An arginine stands on one of the target's helices, offering a binder both a positive charge and a long side chain to lean against. The target is RecX, a regulatory protein from a Crocinitomicaceae bacterium, and the binder is an antibody Fv. The structures and binding effects described here are computed predictions, not measurements.

Target sequence: MEWKEKIRHWCARCERSRSETKSKLNSLIASPREADEFLEILEKEGFINEERFMRAFIHDHFKLKNWGPRKLYHALLKKGCESHQIEENLALITPKEVRNALNQTIALRFTLYPDEHKTHRERLIRYLQNRGYTLDNILSALSRL

Starting design: VH: QVQLVQSGAEVKKPGSSVKVSCKASGGIVRDLVISWVRQAPGQGLEWMGWIIPKFGLTNYAQKFQGRVIITADESSNTAYMELNSLKSEDTAVYYCAKLDSEEPKKPFKQPSRWFAIWGQGTMVTVSS VL: DIVLTQTPLSLPVSLGDQASISCRSSQSLDGFLGGNGVHWYLQKPGQSPKLLIYKVSKRYSGVPDRFSGSGSGTDFTLKISRVEAEDLGVYFCSQGNLESPFTFGAGTKLELK

Structure prediction before any mutation:
Amino acid sequence: MEWKEKIRHWCARCERSRSETKSKLNSLIASPREADEFLEILEKEGFINEERFMRAFIHDHFKLKNWGPRKLYHALLKKGCESHQIEENLALITPKEVRNALNQTIALRFTLYPDEHKTHRERLIRYLQNRGYTLDNILSALSRL
Amino acid sequence: QVQLVQSGAEVKKPGSSVKVSCKASGGIVRDLVISWVRQAPGQGLEWMGWIIPKFGLTNYAQKFQGRVIITADESSNTAYMELNSLKSEDTAVYYCAKLDSEEPKKPFKQPSRWFAIWGQGTMVTVSS
Amino acid sequence: DIVLTQTPLSLPVSLGDQASISCRSSQSLDGFLGGNGVHWYLQKPGQSPKLLIYKVSKRYSGVPDRFSGSGSGTDFTLKISRVEAEDLGVYFCSQGNLESPFTFGAGTKLELK
């Protein structure tokens, strides 16, 4: 089976970043130049699209997993996306959506640690910061409890 | 309108401590973010730290970590800054100030804060 | 820590002059993690600082419209269209948020020639 068919199938299974696809190509073929050339072909054919990848990534991690915007930003940077493009896509998330995702994150956390906001407040704040929320958002959410 | 009124001037010896008070009026200290800033004679402004009394959270500038303690007392509606192990270089006017912010239109940005309302300042002189 | 560099450090003027003060940050204040640029204060002789301009260009309550602020990225400017005697003193810029250290510019002394 040809490596070209293998990479197309791999891209078709889910949205892939340009950087992730380049790494996959380099694992399938020895020529970096040939990998770069085929990366352009995959992009022209629509098997990869960086905007489509970022939107799918945000849906999967923000909408489904309630990752905060900072965690999304840093994760997309690690996927090789450009900072300007990441910011433009994250700007489509509204303040209300961020508050809702944060509230859901807190609610889920409280199923494990029901009084954490009273007994271990600094630990809760650190947890929520690690989930990608700003300190100001966190304090605003906690003030409403 | 919130107002901040500070305790009076102090003269201290090196190695001692000072505790400056900052009483809020026109507002409840629990609902404020209070920061401390100092200014040595003829010098600029230097941030020391802040407190968010509602959550008992503090943050100190690295230069003062281990020497400064910022507290708030809700019953007296007063914030305090204590500076330990005083040196002659600590001679300054010490200000408390209210930190304000606005919710950003882009929800990812940590909003900037500004020093909206300042106390009148407390001169602390450290001399041997 | 983000360094704010103010220029000039001393600005001699005549009353009625236009004055312009620069504040340059060591890092962009428009990035994803930063925002709202710098804020400006006036400290008159013997007084505490007073807020003039916040979020680059917004005048605080009671501040005359002869004061204006502008800028983006790393470069910010405070302008006074017609200097009055009550405008004399030291001007500071600041930046900061709850997650990072607050810093001030060294100050610009606006004084009569």

Numbering runs sequentially along each chain. Binder residues are marked VH or VL, and unmarked ones are the target's. The arginine is Arg70, which initially meets VL Leu33 and VL Glu99. Nearby, CDR-H3 spans Leu90, Arg99 and Asp136, while CDR-H2 covers Leu139. Each variant builds on the running best, at first the starting design.

## Variant 1

Problem: Put tyrosine in place of both VH Phe108, which rests on Pro69, Leu90 and Ala91, and VL Leu33, which rests on Arg70. Does this variant hold the target more tightly?

Solution: Seemingly yes, by prediction, and it becomes the running best. Both tyrosines make backbone hydrogen bonds with Arg70, and VL Tyr33 also lies against His74 and hydrogen-bonds to it. Rings with polar tips plausibly suit this partly polar surface, though the substitutions share the credit.

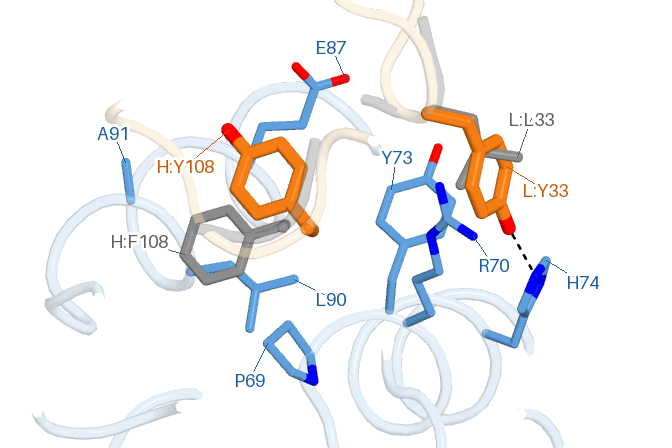
Tyrosines at VH 108 and VL 33 near Arg70, His74 and Leu90, with old side chains gray, new ones orange and target residues blue. Throughout, dashed lines are the polar contacts of just the one model drawn; the description keeps to bonds found in a majority of the models.

## Variant 2

Problem: Put serine in place of VH Gly56, which grazes Arg121, and tryptophan in place of VH Arg113, which forms a salt bridge with Asp136. Which binds more strongly, variant or running best?

Solution: The running best, in the prediction. The serine still only grazes Arg121, and the tryptophan hydrogen-bonds to Asp136. Losing the charge pair is a likely cost.

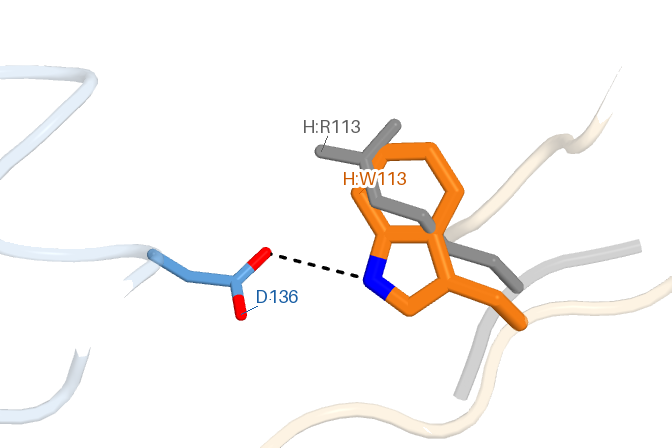
Tryptophan in place of VH Arg113, beside Asp136.

## Variant 3

Problem: VL Leu98 only brushes Leu135, Asp136 and Leu139. How would you rate arginine in its place?

Solution: Very harmful to predicted binding. The arginine pairs with Asp136, but VH Glu103 loses its salt bridge with Arg99, and VL Tyr33 its backbone bond with Arg70. The new pairing may pull the binder out of position.

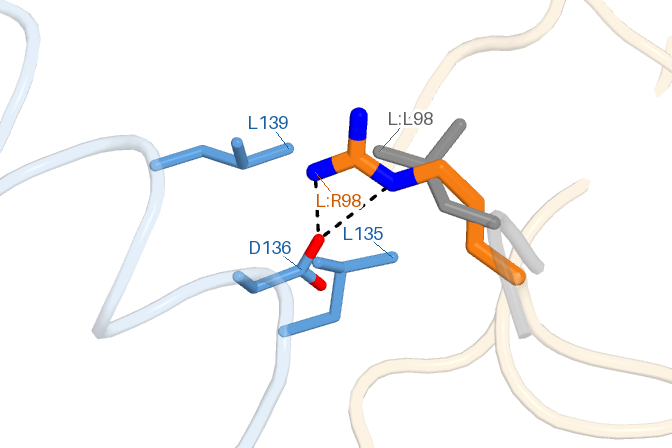
Arginine in place of VL Leu98, near Leu135, Asp136 and Leu139.

## Variant 4

Problem: Put glycine in place of VH Gln110, which hydrogen-bonds to Leu135 and Asp136, and aspartate in place of VL Tyr33, which holds Arg70 and His74. What word describes the consequence?

Solution: Decline, and a steep one in predicted binding. The glycine keeps only faint contact. The aspartate forms a salt bridge with Arg70 but abandons His74, and the bridge to Arg99 disappears. Charge pairing apparently cannot cover these losses.

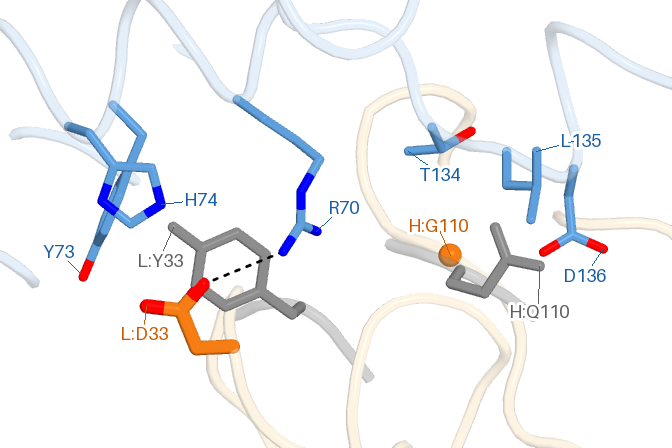
Glycine at VH 110 and aspartate at VL 33, with Arg70, His74 and Asp136.

## Variant 5

Problem: VL Phe32 nestles against Arg70, Tyr73, Glu87 and Leu90. Is tyrosine in its place a neutral change?

Solution: No, it is predicted to be detrimental. The ring keeps Tyr73 but leaves the others for a hydrogen bond to His74, against which VL Tyr33 stops packing. The hydroxyl seems to draw the ring from a better seat.

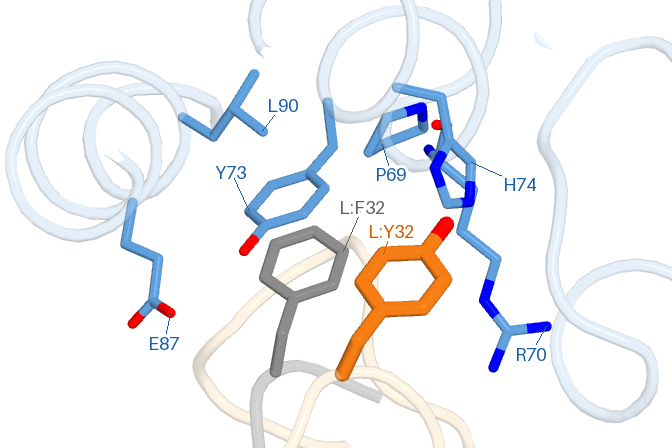
Tyrosine in place of VL Phe32, near Tyr73, His74 and Leu90.

## Variant 6

Problem: VH Gln110 hydrogen-bonds to Asp136 and to the backbone there and at Leu135. Would serine in its place make binding worse or better?

Solution: Neither, by prediction, so the glutamine stays. Serine merely skims Arg70 and Asp136. Those hydrogen bonds appear dispensable, perhaps because water can satisfy the same groups.

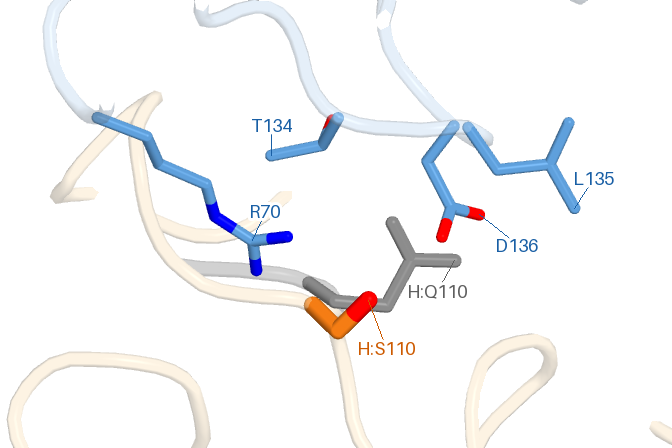
Serine in place of VH Gln110, near Arg70, Leu135 and Asp136.

## Variant 7

Problem: VH Ile52 hardly reaches Leu139. Does histidine in its place tighten the hold?

Solution: Seemingly not; the predicted grip stays similar, and isoleucine is kept. Histidine does settle against Leu139, but a polar ring may gain little from a nonpolar partner.

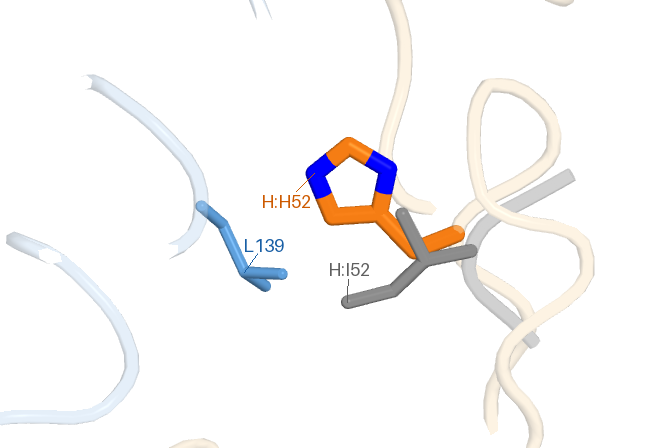
Histidine in place of VH Ile52, beside Leu139.

## Variant 8

Problem: Put serine in place of VH Pro104, which lightly brushes Pro95. Which binds more strongly, variant or running best?

Solution: The variant is predicted to be stronger and is carried forward. The serine makes no lasting contact, but VH Lys106 now meets Ala91, and VH Pro107 gains Leu90 while giving up a hydrogen bond to Asn137. Removing a rigid proline may let CDR-H3 settle differently.

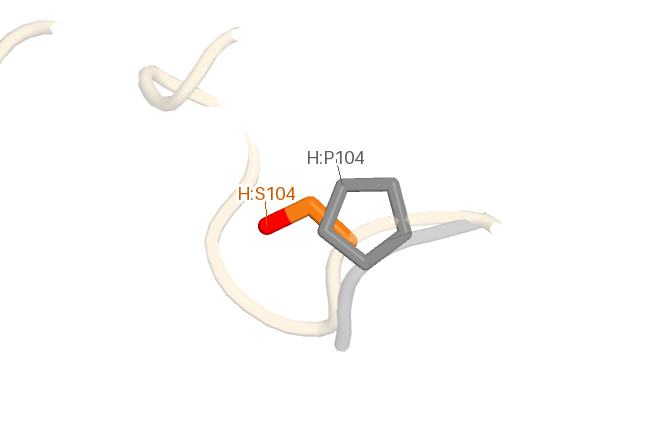
Serine in place of VH Pro104, with no target residue close enough to draw.

## Variant 9

Problem: Put leucine in place of VH Ser101, which grazes Asp136, and tryptophan in place of VL Tyr33, which bonds with Arg70 and His74. How would you rate the pair?

Solution: Harmful, the prediction suggests. The leucine adds no firm contact. Tryptophan spreads over Pro69, Arg70, Tyr73 and Leu90 without tyrosine's hydrogen bonds, and VH Pro107 leaves Pro69 and Leu90. The larger ring may crowd CDR-H3.

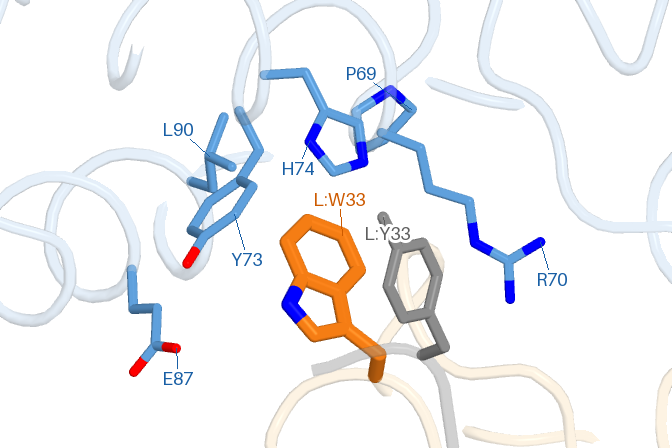
Tryptophan in place of VL Tyr33, near Pro69, Arg70, Tyr73 and Leu90.

## Variant 10

Problem: VL Phe32 now lies against Arg70, Tyr73 and Glu87. What word describes the effect of glutamate in its place?

Solution: Decline, in predicted binding. Glutamate scarcely reaches Tyr73, and VL Tyr33 loses its hydrogen bonds. The ring's packing is probably missed, and Glu87 may repel the new charge.

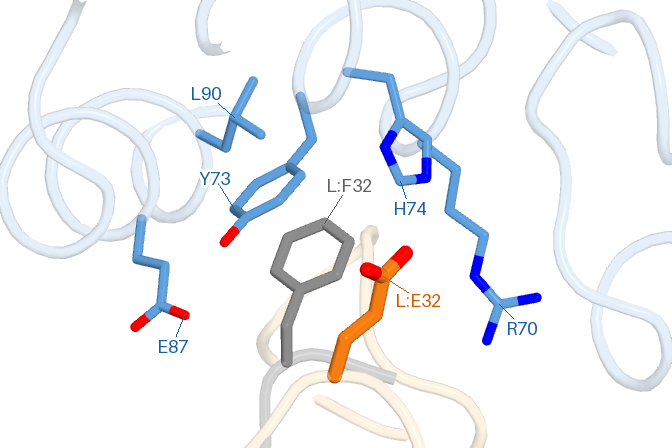
Glutamate in place of VL Phe32, near Arg70, Tyr73 and Glu87.

## Variant 11

Problem: Put leucine in place of VH Lys106, which rests on Ala91, and glutamine in place of VH Lys109, which skims Arg70 and Thr134. Is this neutral for binding?

Solution: No, it is predicted to be beneficial, and both are carried forward. The contacts stay the same, so they do not explain the gain. Leucine may suit nonpolar Ala91, and less positive charge may ease repulsion from the target's arginines.

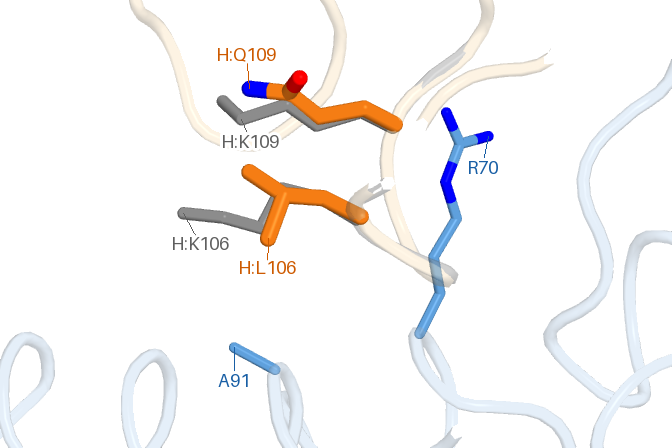
Leucine at VH 106 and glutamine at VH 109, with Ala91 and Arg70.

## Variant 12

Problem: Put valine in place of VH Ile52, which grazes Leu139, and methionine in place of VH Tyr108, which contacts Arg70, Glu87 and Leu90. Would binding be worse or better?

Solution: Worse, as modelled. Valine stays peripheral. Methionine keeps Arg70 and Leu90 but trades Glu87 for Pro69, while VH Leu106 leaves Ala91. A flexible chain may brace the loop less well than a ring.

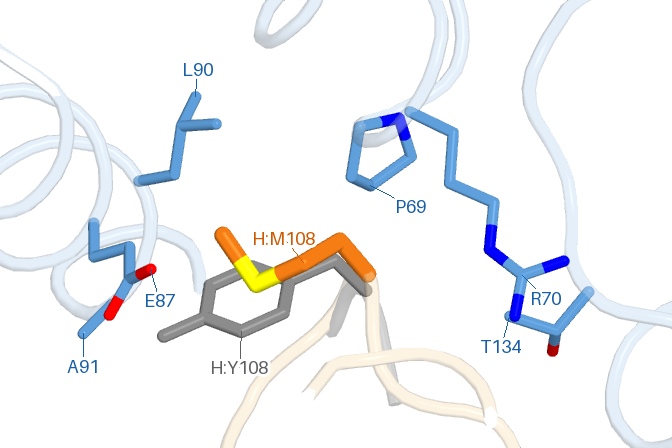
Methionine in place of VH Tyr108, near Pro69, Arg70, Glu87 and Leu90.

## Variant 13

Problem: Put arginine in place of VH Glu103, the partner of Arg99, and isoleucine in place of VL Phe32, which touches Arg70, Tyr73 and Glu87. Does this variant hold on more tightly?

Solution: Seemingly not; its predicted grip loosens. The new arginine finds no steady partner, as expected for like charges, and isoleucine falls short of Glu87. Either could be responsible.

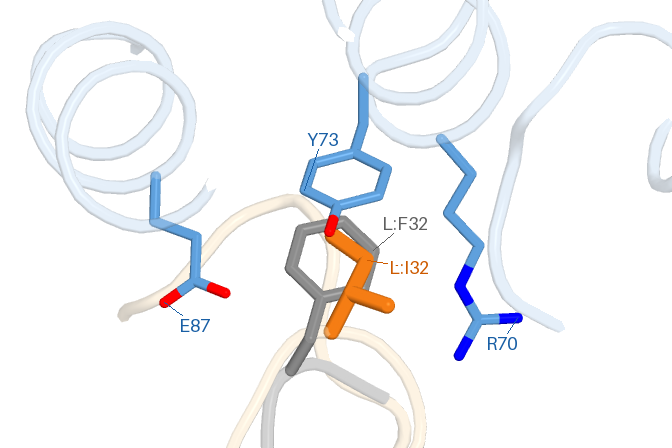
Isoleucine in place of VL Phe32, near Arg70, Tyr73 and Glu87.

## Variant 14

Problem: Restore phenylalanine in place of VH Tyr108, which contacts Arg70, Glu87 and Leu90, and leucine in place of VL Tyr33, which holds Arg70 and His74. Which binds more strongly, variant or running best?

Solution: The running best, by a wide predicted margin. Phenylalanine keeps the tyrosine's contacts, whereas leucine has no steady hold on the target. That points to VL 33, although the pair does not isolate it.

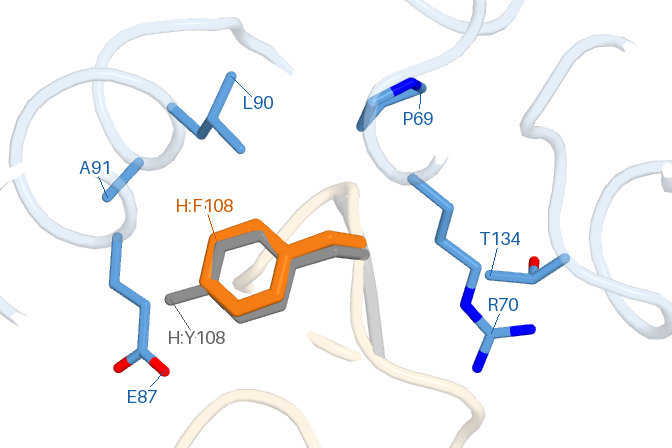
Phenylalanine in place of VH Tyr108, near Arg70, Glu87 and Leu90.

## Variant 15

Problem: Put serine in place of VH Phe55, which covers Arg121, Leu139, Leu142 and Ser143, and phenylalanine in place of VH Pro107, which sits on Pro69, Leu90 and Ile93. How would you rate the pair?

Solution: Severely harmful, by prediction. Serine retains only Arg121, the new ring moves to Pro95, Val98 and Asn137, and the bridge to Arg99 breaks. Disturbing both nonpolar patches is the likely cause.

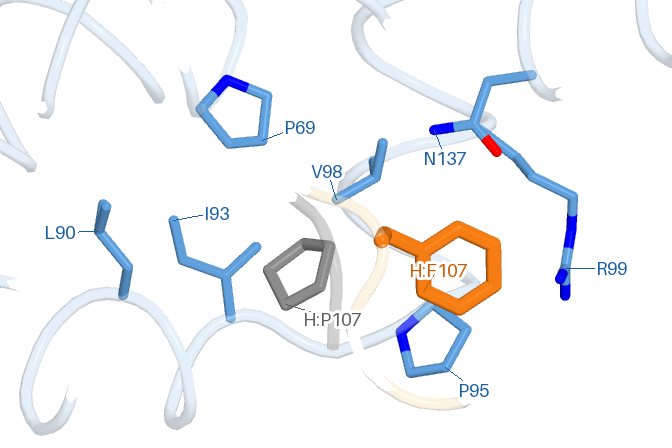
Phenylalanine in place of VH Pro107, near Leu90, Pro95, Val98 and Asn137.

## Variant 16

Problem: Put phenylalanine in place of VH Pro107, on Pro69, Leu90 and Ile93, and aspartate in place of VL Tyr33, on Arg70 and His74. What word describes the consequence?

Solution: Decline, a large one in predicted binding. Phenylalanine gains Pro95, Val98 and Asn137 but loses Leu90, and aspartate only grazes Arg70. Each substitution has appeared in another sharply weaker variant, so both are suspect.

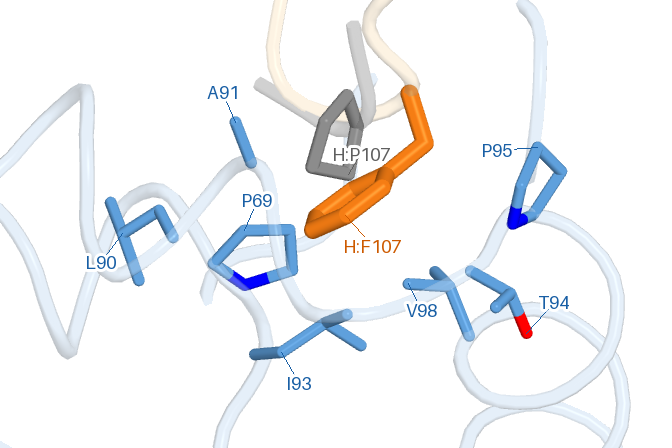
Phenylalanine in place of VH Pro107, near Pro69, Ile93, Pro95 and Val98.

## What the target wants

The overall best is variant 11, predicted with a confident interface to bind far better than the starting design. It carries VH Ser104, VH Leu106, VH Tyr108, VH Gln109 and VL Tyr33.

Final design: VH: QVQLVQSGAEVKKPGSSVKVSCKASGGIVRDLVISWVRQAPGQGLEWMGWIIPKFGLTNYAQKFQGRVIITADESSNTAYMELNSLKSEDTAVYYCAKLDSEESKLPYQQPSRWFAIWGQGTMVTVSS VL: DIVLTQTPLSLPVSLGDQASISCRSSQSLDGFYGGNGVHWYLQKPGQSPKLLIYKVSKRYSGVPDRFSGSGSGTDFTLKISRVEAEDLGVYFCSQGNLESPFTFGAGTKLELK

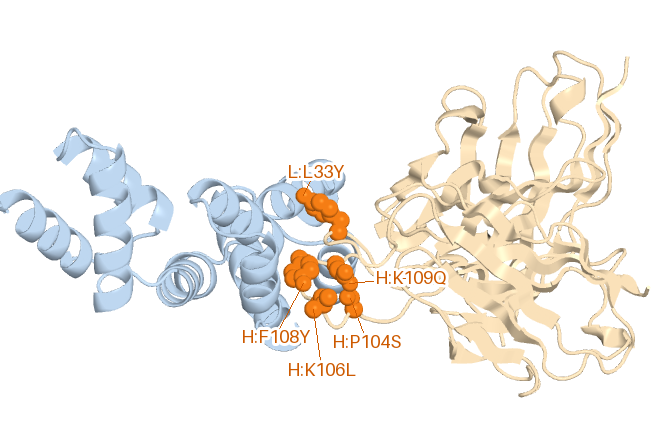
The final complex, target pale blue and binder pale orange, with side chains that differ from the start as orange spheres.

The predictions favor aromatic rings around Arg70: phenylalanine at VL 32 against Tyr73, tyrosine at VL 33 reaching His74, and a ring at VH 108 over Leu90. They also favor keeping nonpolar cover from VH Phe55 on Leu139 and Leu142 and from VH Pro107 on Pro69, Leu90 and Ile93, although much of this evidence comes from paired substitutions.

The best design retains salt bridges from VH Glu103 to Arg99, VH Arg113 to Asp136 and VL Glu99 to Arg70, the last never varied. Within CDR-H3, the predictions prefer serine to proline at VH 104, and uncharged residues at VH 106 and VH 109 together. VH 110 tolerates serine, and VH 52 histidine.

They argue against acidic residues at VL 32 or VL 33, extra bulk at those positions or VH 107, and arginine at VL 98. Here, a new salt bridge or broader contact is no predicted gain when it displaces what already fits.